Nanobody mutants against a Desulfurococcaceae nucleotidyltransferase domain

The target was a nucleotidyltransferase domain-containing protein from Desulfurococcaceae, possibly a single domain of it.

Target sequence: MEKLELLKRWREFSLIVAKAAKEILRDSLKAVYVVGSIAEGKATVYSDIDIAIVVNSIELKNIDVAIDIKLKAEELGLPINTPLDIKIITEDEFRKYLGKIYRKAIEIQIDGKQQLSEHL

Starting nanobody (VHH): QVQLVESGGGLVQPGGSLRLSCAASGSNFGSSTMGWYRQAPGKQRELVAHIYRIGRTDYADSVKGRFTISRDNAKNTVYLQMNSLKPEDTAVYYCNERRAEYDGGTGNFRGSKTSWGQGTQVTVSS

Structure prediction before any mutation:
Amino acid sequence: MEKLELLKRWREFSLIVAKAAKEILRDSLKAVYVVGSIAEGKATVYSDIDIAIVVNSIELKNIDVAIDIKLKAEELGLPINTPLDIKIITEDEFRKYLGKIYRKAIEIQIDGKQQLSEHL
Amino acid sequence: QVQLVESGGGLVQPGGSLRLSCAASGSNFGSSTMGWYRQAPGKQRELVAHIYRIGRTDYADSVKGRFTISRDNAKNTVYLQMNSLKPEDTAVYYCNERRAEYDGGTGNFRGSKTSWGQGTQVTVSS
């Protein structure tokens, strides 16, 4: 029940994670997507919020980046028990995965201090 | 399990400098983010600076340009270099360590833990 209530707020929490990713990665961040069962409309009480962080350099594809983003997101208001799966991937990897292991992807638009950070 | 010991506080004149140290012992120092907080009498504890694993640093606006956070992973130590000190910097300064609880098998985060040091007093005489 508590986990399901957190999962219902996945849009709010994924936005916090995206803002954290922007603060940690700055210009190296290319996009943030929700993927997996939430994006496919198949979430259950066992699901996580699956987030793909798309970066411009393979050197940023490591667990330290994911850890820093998670901890920054908590500073920005993310509940510490939010069921997250954070993956760092390259633009090339995202293109290869889309329509395959990422059957659907929902892009998270960061709208902080920027005037409508519309990227498309 | 993580123990944090601050040092380097003291009495200093306005415009002076101090360097705080926080020695960490126990669990994996390189798997965490480190920070400094401060608390003046009658006020809430506030963030001063964070340093992240990838080297990203964050500062409170009130200390930007005057304070520098750094870490030495070989010594398991985080530092706060405080320059151009002002009376309003007078506070107890606390070292802080935050660890994400990460399941390497699943790639999932389950939570986080926070550890605090005992604090070190910084007094900037007017």
């Amino acid at each position: 029940m508590e986990k399901l209530e957190l999962l219902k707020r996945w849009r709010e929490f994924s936005l916090i994670v995206a803002k954290a990713a922007k603060e940690i990665l700055r210009d190296s961040l290319k996009a943030v997507y929700v993927v997996g069962s939430i994006a496919e409309g198949k979430a259950t009480v066992y699901s996580d919020i699956d987030i793909a962080i798309v970066v411009n350099s393979i050197e940023l594809k490591n667990i330290d980046v994911a850890i820093d983003i998670k901890l920054k997101a908590e500073e920005l208001g993310l509940p510490i028990n939010t069921p997250l799966d954070i993956k760092i991937i390259t633009e090339d990897e995202f293109r290869k995965y889309l329509g395959k292991i990422y059957r659907k992807a929902i892009e998270i638009q960061i709208d902080g201090k920027q005037q409508l950070s519309e990227h498309l | 399990q993580v123990q944090l010991v601050e040092s380097g506080g003291g009495l200093v004149q306005p415009g002076g400098s101090l360097r705080l140290s926080c020695a960490a012992s126990g669990s994996n120092f390189g798997s965490s983010t480190m920070g400094w907080y401060r608390q003046a009498p009658g006020k809430q504890r506030e963030l001063v600076a964070h340093i992240y694993r990838i080297g990203r640093t964050d500062y409170a606006d009130s200390v930007k340009g005057r304070f520098t956070i750094s870490r030495d992973n070989a010594k398991n130590t985080v530092y706060l270099q405080m320059n151009s000190l002002k009376p309003e910097d007078t506070a107890v300064y606390y070292c802080n360590e935050r660890r994400a609880e990460y399941d390497g098998g699943t790639g999932n985060f389950r939570g986080s833990k926070t550890s605090w040091g005992q604090g070190t007093q910084v007094t900037v005489s007017s």

The site centred on a helical stretch of the target, I63 to E75, where hydrophobic and charged side chains were interspersed. It also took in target E23 to R26, D48, and a loop and strand running from I80 to I86. Numbering is sequential along each chain and follows no antibody scheme. All structures and outcomes were computed predictions, untested by experiment. Each mutant was made from the best nanobody so far, the incumbent, and compared with it.

1. Y52N, N108R, F109V and G111D were made together. In CDR2, Y52 had rested on target I24, D68 and K72 and hydrogen-bonded to E75. In CDR3, N108 had hydrogen-bonded to target D48, F109 had sat among target A66, I67, K70 and I86, and G111 had made only marginal contact. The set seemed to hurt predicted binding and was dropped. The nanobody docked differently, with V109 against target I63 and A66 and D111 salt-bridged to target K70, while N52 and R108 hardly engaged. Losing two aromatic rings may have undone the original fit.

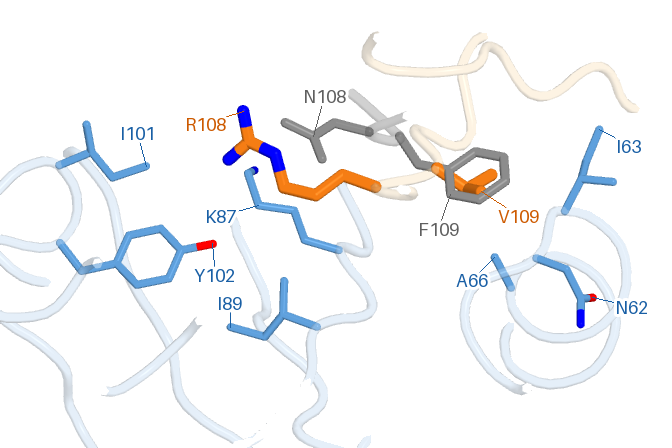
F109V and N108R near target I63, A66 and K87, with the old binder laid onto the new pose (old side chains gray, new ones orange, target residues blue). Only one of the repeated predictions is pictured each time, with dashes for its possible hydrogen bonds; only those that persist from model to model count as bonds in the text.

2. R56Q, N108V, G111H and S112R came next. R56 had lain against target R26, N108 and S112 had hydrogen-bonded to target D48 and E74 respectively, and G111 had grazed target K70, E74 and I80. With these mutations, predicted binding came out far weaker than for the incumbent. No reliable pose emerged, so contacts could not explain the loss.

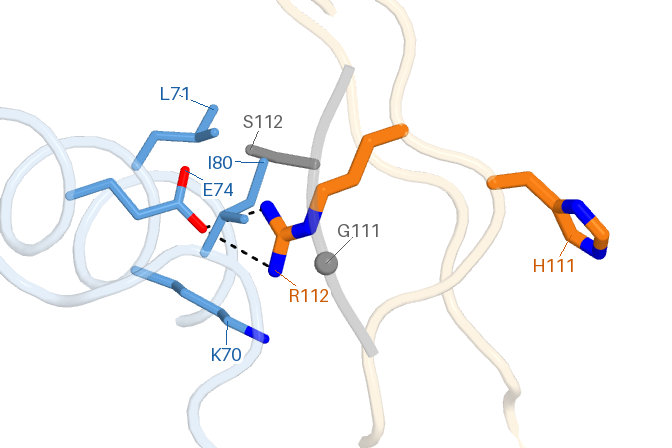
S112R and G111H beside target K70, L71, E74 and I80.

3. Y52F, I54L, Y102N and G111A were combined. Y52 had hydrogen-bonded to target E75, I54 had fitted against target I24, D64, V65 and D68, Y102 had touched target I63, and G111 had skimmed the surface. For this mutant, modelled binding deteriorated sharply. Its placement was uncertain and no one mutation could be blamed, though three of the four looked chemically mild.

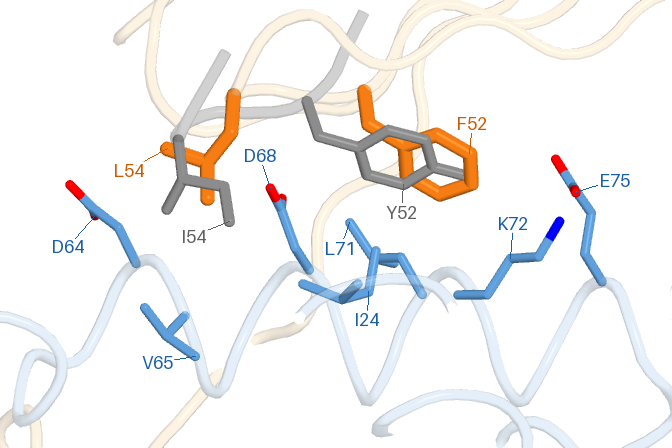
Y52F and I54L with target I24, V65, D68, K72 and E75.

4. This mutant carried R56D, R99W, N108H and F109V. R56 had met target R26, R99 had brushed target L71, N108 had bonded to target D48, and F109 had filled the space between the target's helix and strand. The combination seemed to hurt predicted binding badly, leaving no dependable pose. Shrinking F109 was a plausible but unisolated cause.

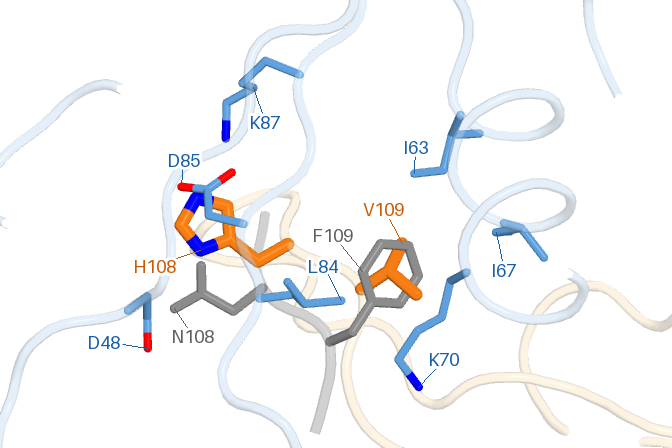
F109V and N108H near target D48, I67, K70 and D85, with the mutant laid onto the earlier design's pose.

5. R53L was joined by N108A, R110N and G111F. R53, in CDR2, had lain along target D64, I67 and D68 and salt-bridged to D64. N108 had bonded to target D48, while R110 and G111 had scarcely reached the target. Computed binding came out far weaker than for the incumbent, which was still the starting design. The complex could not be placed with confidence. Removing a positive charge from an acidic patch may have contributed.

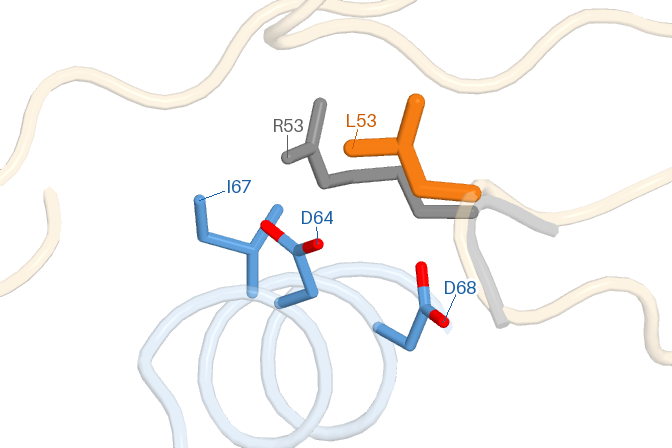
R53L by target D64, I67 and D68, with the mutant superposed on the earlier design's pose.

6. N108P alone replaced the CDR3 asparagine that had hydrogen-bonded to target D48. Binding was predicted to persist about unchanged, and the mutation was not kept. Proline leaned on target D48, A100 gained contact with target I67, and the G111 backbone bonded to target K70. The asparagine's hydrogen bond was apparently dispensable, or these gains offset it.

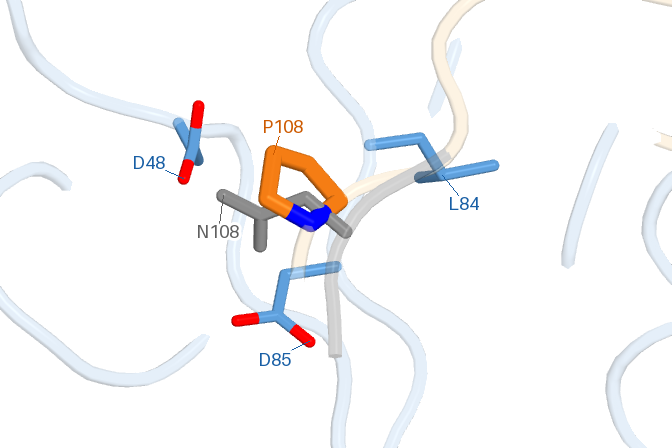
N108P with target D48, L84 and D85.

7. G107A added a methyl group to a CDR3 glycine that had only brushed target D85. It seemed to help predicted binding, and this mutant became the incumbent. A107 packed against target I86 and shared a backbone-to-backbone hydrogen bond with it, while binder Y102 gained contact with target I67. Alanine, being less flexible than glycine, probably steadied the loop against the target's strand.

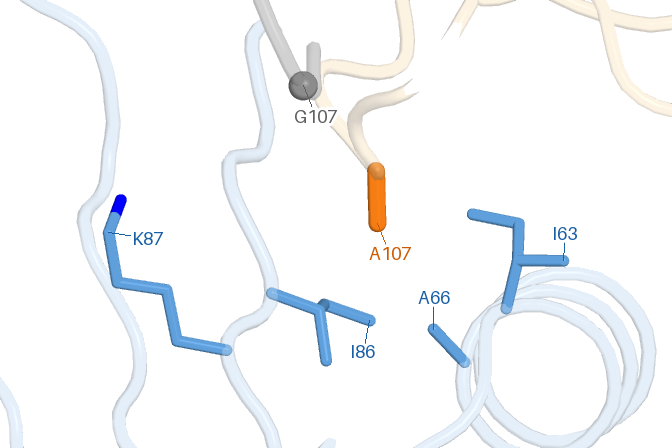
G107A among target I63, A66, I86 and K87.

8. S31Y, R53Y, A100P and F109H spanned all three CDRs. S31 had grazed target I67, R53 had paired with target D64, A100 had touched target I67 and L71, and F109 had nestled between helix and strand. With these mutations, modelled binding came out far weaker than for the incumbent. There was no trustworthy pose to inspect. The lost salt bridge, a proline-constrained backbone and a more polar ring at 109 were all possible causes.

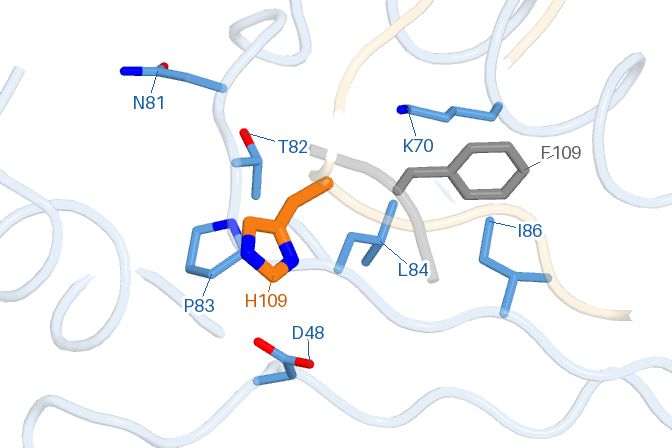
F109H near target K70, P83, L84 and I86.

9. R56W replaced a CDR2 arginine that had touched target I24, bonded to its backbone and sat against the similarly charged target R26. Binding was expected to stay about the same, and the incumbent stood. Tryptophan spread over target E23, I24 and K72. New packing and relief of repulsion may have balanced the lost hydrogen bond.

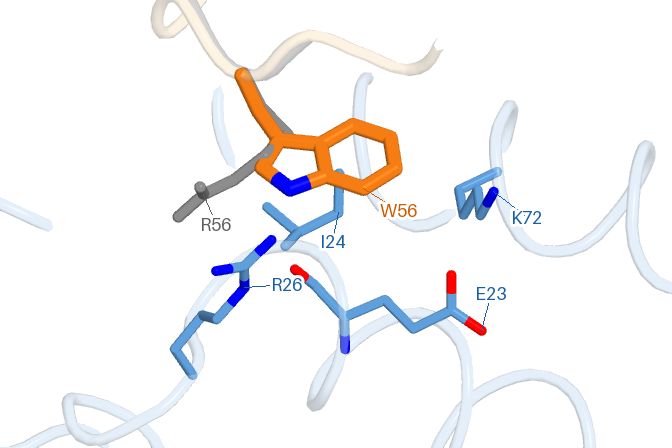
R56W with target E23, I24, R26 and K72.

10. S112K put lysine in place of the CDR3 serine hydrogen-bonded to target E74. It seemed to hurt predicted binding severely, and no convincing pose remained. Although lysine could in principle pair with glutamate, it may have been too long here or been repelled by target K70. Either reading also fitted the arginine at this position in mutant 2.

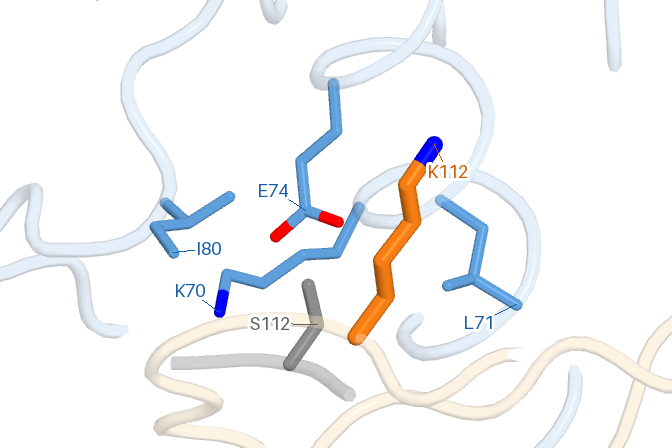
S112K beside target K70, L71, E74 and I80.

11. N108R, now on its own, changed the asparagine bonded to target D48. Predicted binding came out stronger than for the incumbent, and N108R was carried forward with G107A. Arginine formed a salt bridge with target D48 and lay against target D85, so its charge and reach probably suited this acidic edge. In mutant 1, the accompanying mutations had presumably masked that benefit.

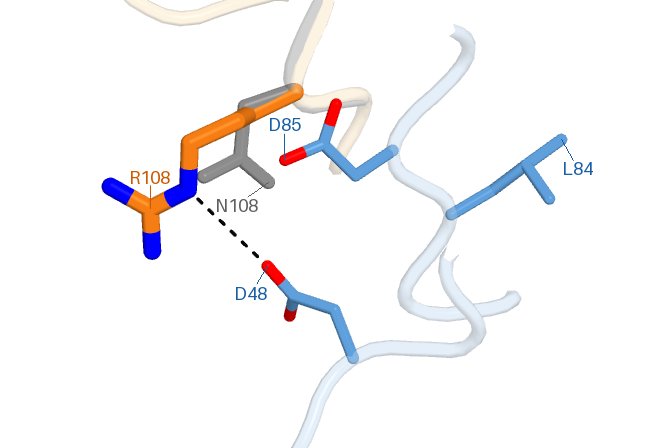
N108R with target D48, L84 and D85.

12. S31R and T33V in CDR1 were combined with R99V and Y102M in CDR3. S31 and R99 had lacked steady contacts, T33 had touched target L71, and Y102 had covered target I63 and I67. For this mutant, computed binding improved, and all four mutations entered the incumbent. R31 salt-bridged to target D64 and touched I67. V33 and M102 kept their predecessors' partners, and V99 remained unengaged. The new charge pair was an attractive explanation, but its contribution was not isolated.

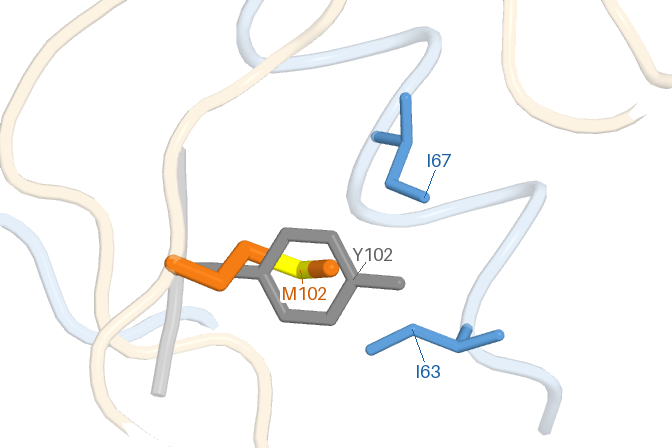
Y102M against target I63 and I67.

13. I54W, R108G, F109K and R110Y followed. I54 had packed between target I24 and the main helix, F109 between that helix and target I86, and both arginines had by now formed salt bridges with target D48. The set seemed to hurt predicted binding greatly and gave no credible docking. Crowding at 54, a charge in a largely hydrophobic spot at 109 and the lost salt bridges could each have mattered.

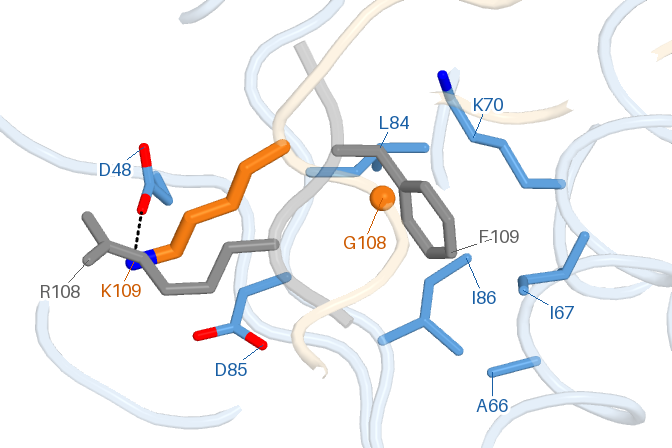
F109K and R108G near target D48, I67, K70, D85 and I86.

14. D58R reversed the charge of a CDR2 aspartate that had salt-bridged to target K72 while lying near the acidic target E23. Modelled binding came out far weaker than for the incumbent. R58 paired with target D68 and E75 but approached the positive K72, and the nanobody shifted. V33 moved from target L71 to I67 and binder Y37 reached target E74 and I80, while H50 lost target E75 and Y52 lost target I24. The new salt bridges apparently did not repay the disturbed packing.

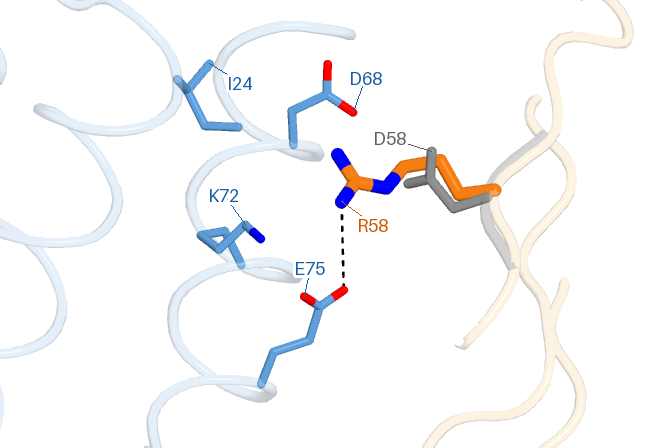
D58R with target I24, D68, K72 and E75, the old binder laid onto the new pose.

15. H50K replaced a CDR2 histidine that had rested against target E75. Binding was predicted to remain about level, so histidine stayed. Lysine kept that contact and added a salt bridge to the same glutamate. The cost of stripping water from the charges may have cancelled their attraction.

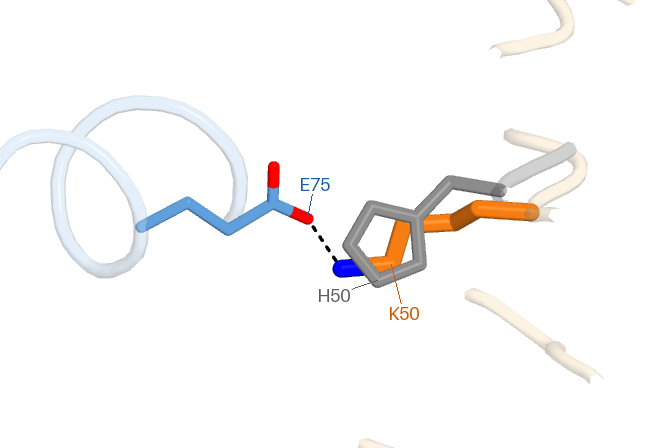
H50K beside target E75.

16. F109L exchanged the ring seated among target A66, I67, K70 and I86 for a smaller aliphatic side chain, at a position whose backbone had bonded to that of target L84. It seemed to hurt predicted binding heavily and was discarded. Leucine retained only target I67 and K70, and the backbone bond disappeared. A100 gained target I67, but A107 lost its backbone bond to target I86 and R108 its contact with target D85. The ring probably held this whole stretch of CDR3 against the strand.

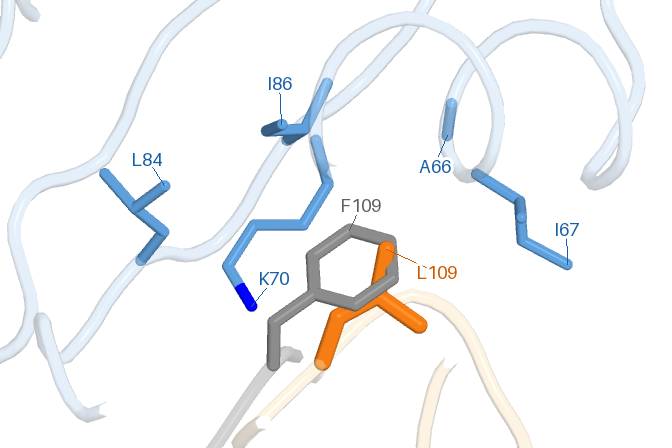
F109L among target A66, I67, K70, L84 and I86.

The best design was mutant 12, which carried S31R, T33V, R99V, Y102M, G107A and N108R. It had a confidently modelled interface and was predicted to bind far better than the starting nanobody.

Final sequence: QVQLVESGGGLVQPGGSLRLSCAASGSNFGRSVMGWYRQAPGKQRELVAHIYRIGRTDYADSVKGRFTISRDNAKNTVYLQMNSLKPEDTAVYYCNERVAEMDGGTARFRGSKTSWGQGTQVTVSS

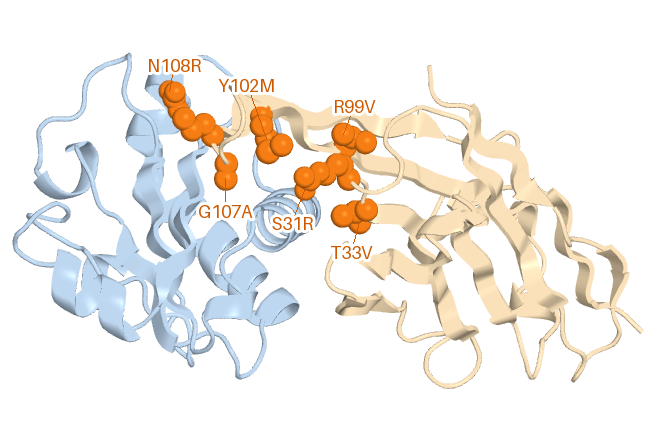
The whole final complex, with the target pale blue, the nanobody pale orange and the side chains that differ from the start as orange spheres.

The predictions favored a CDR3 fastened to the target's strand, with phenylalanine at 109, alanine at 107 against target I86, and arginine at 108 facing target D48 and D85. Along the helix, the favored design set binder V33, A100 and M102 on the hydrophobic face formed by target I63, I67 and L71, with binder Y52 and I54 spanning target I24 and D68. Complementary charges surrounded this packing: binder R31 and R53 met target D64, binder R98 met target E74, binder R110 met target D48, and binder D58 met target K72. Position 112 appeared to need a small polar side chain beside target E74.

Lysine at binder position 50, tryptophan at 56 and proline in place of asparagine at 108 were tolerated without predicted gain. The predictions argued against shrinking F109, putting a long cation at 112 or reversing the charge at 58, and they favored added salt bridges only where the existing packing survived.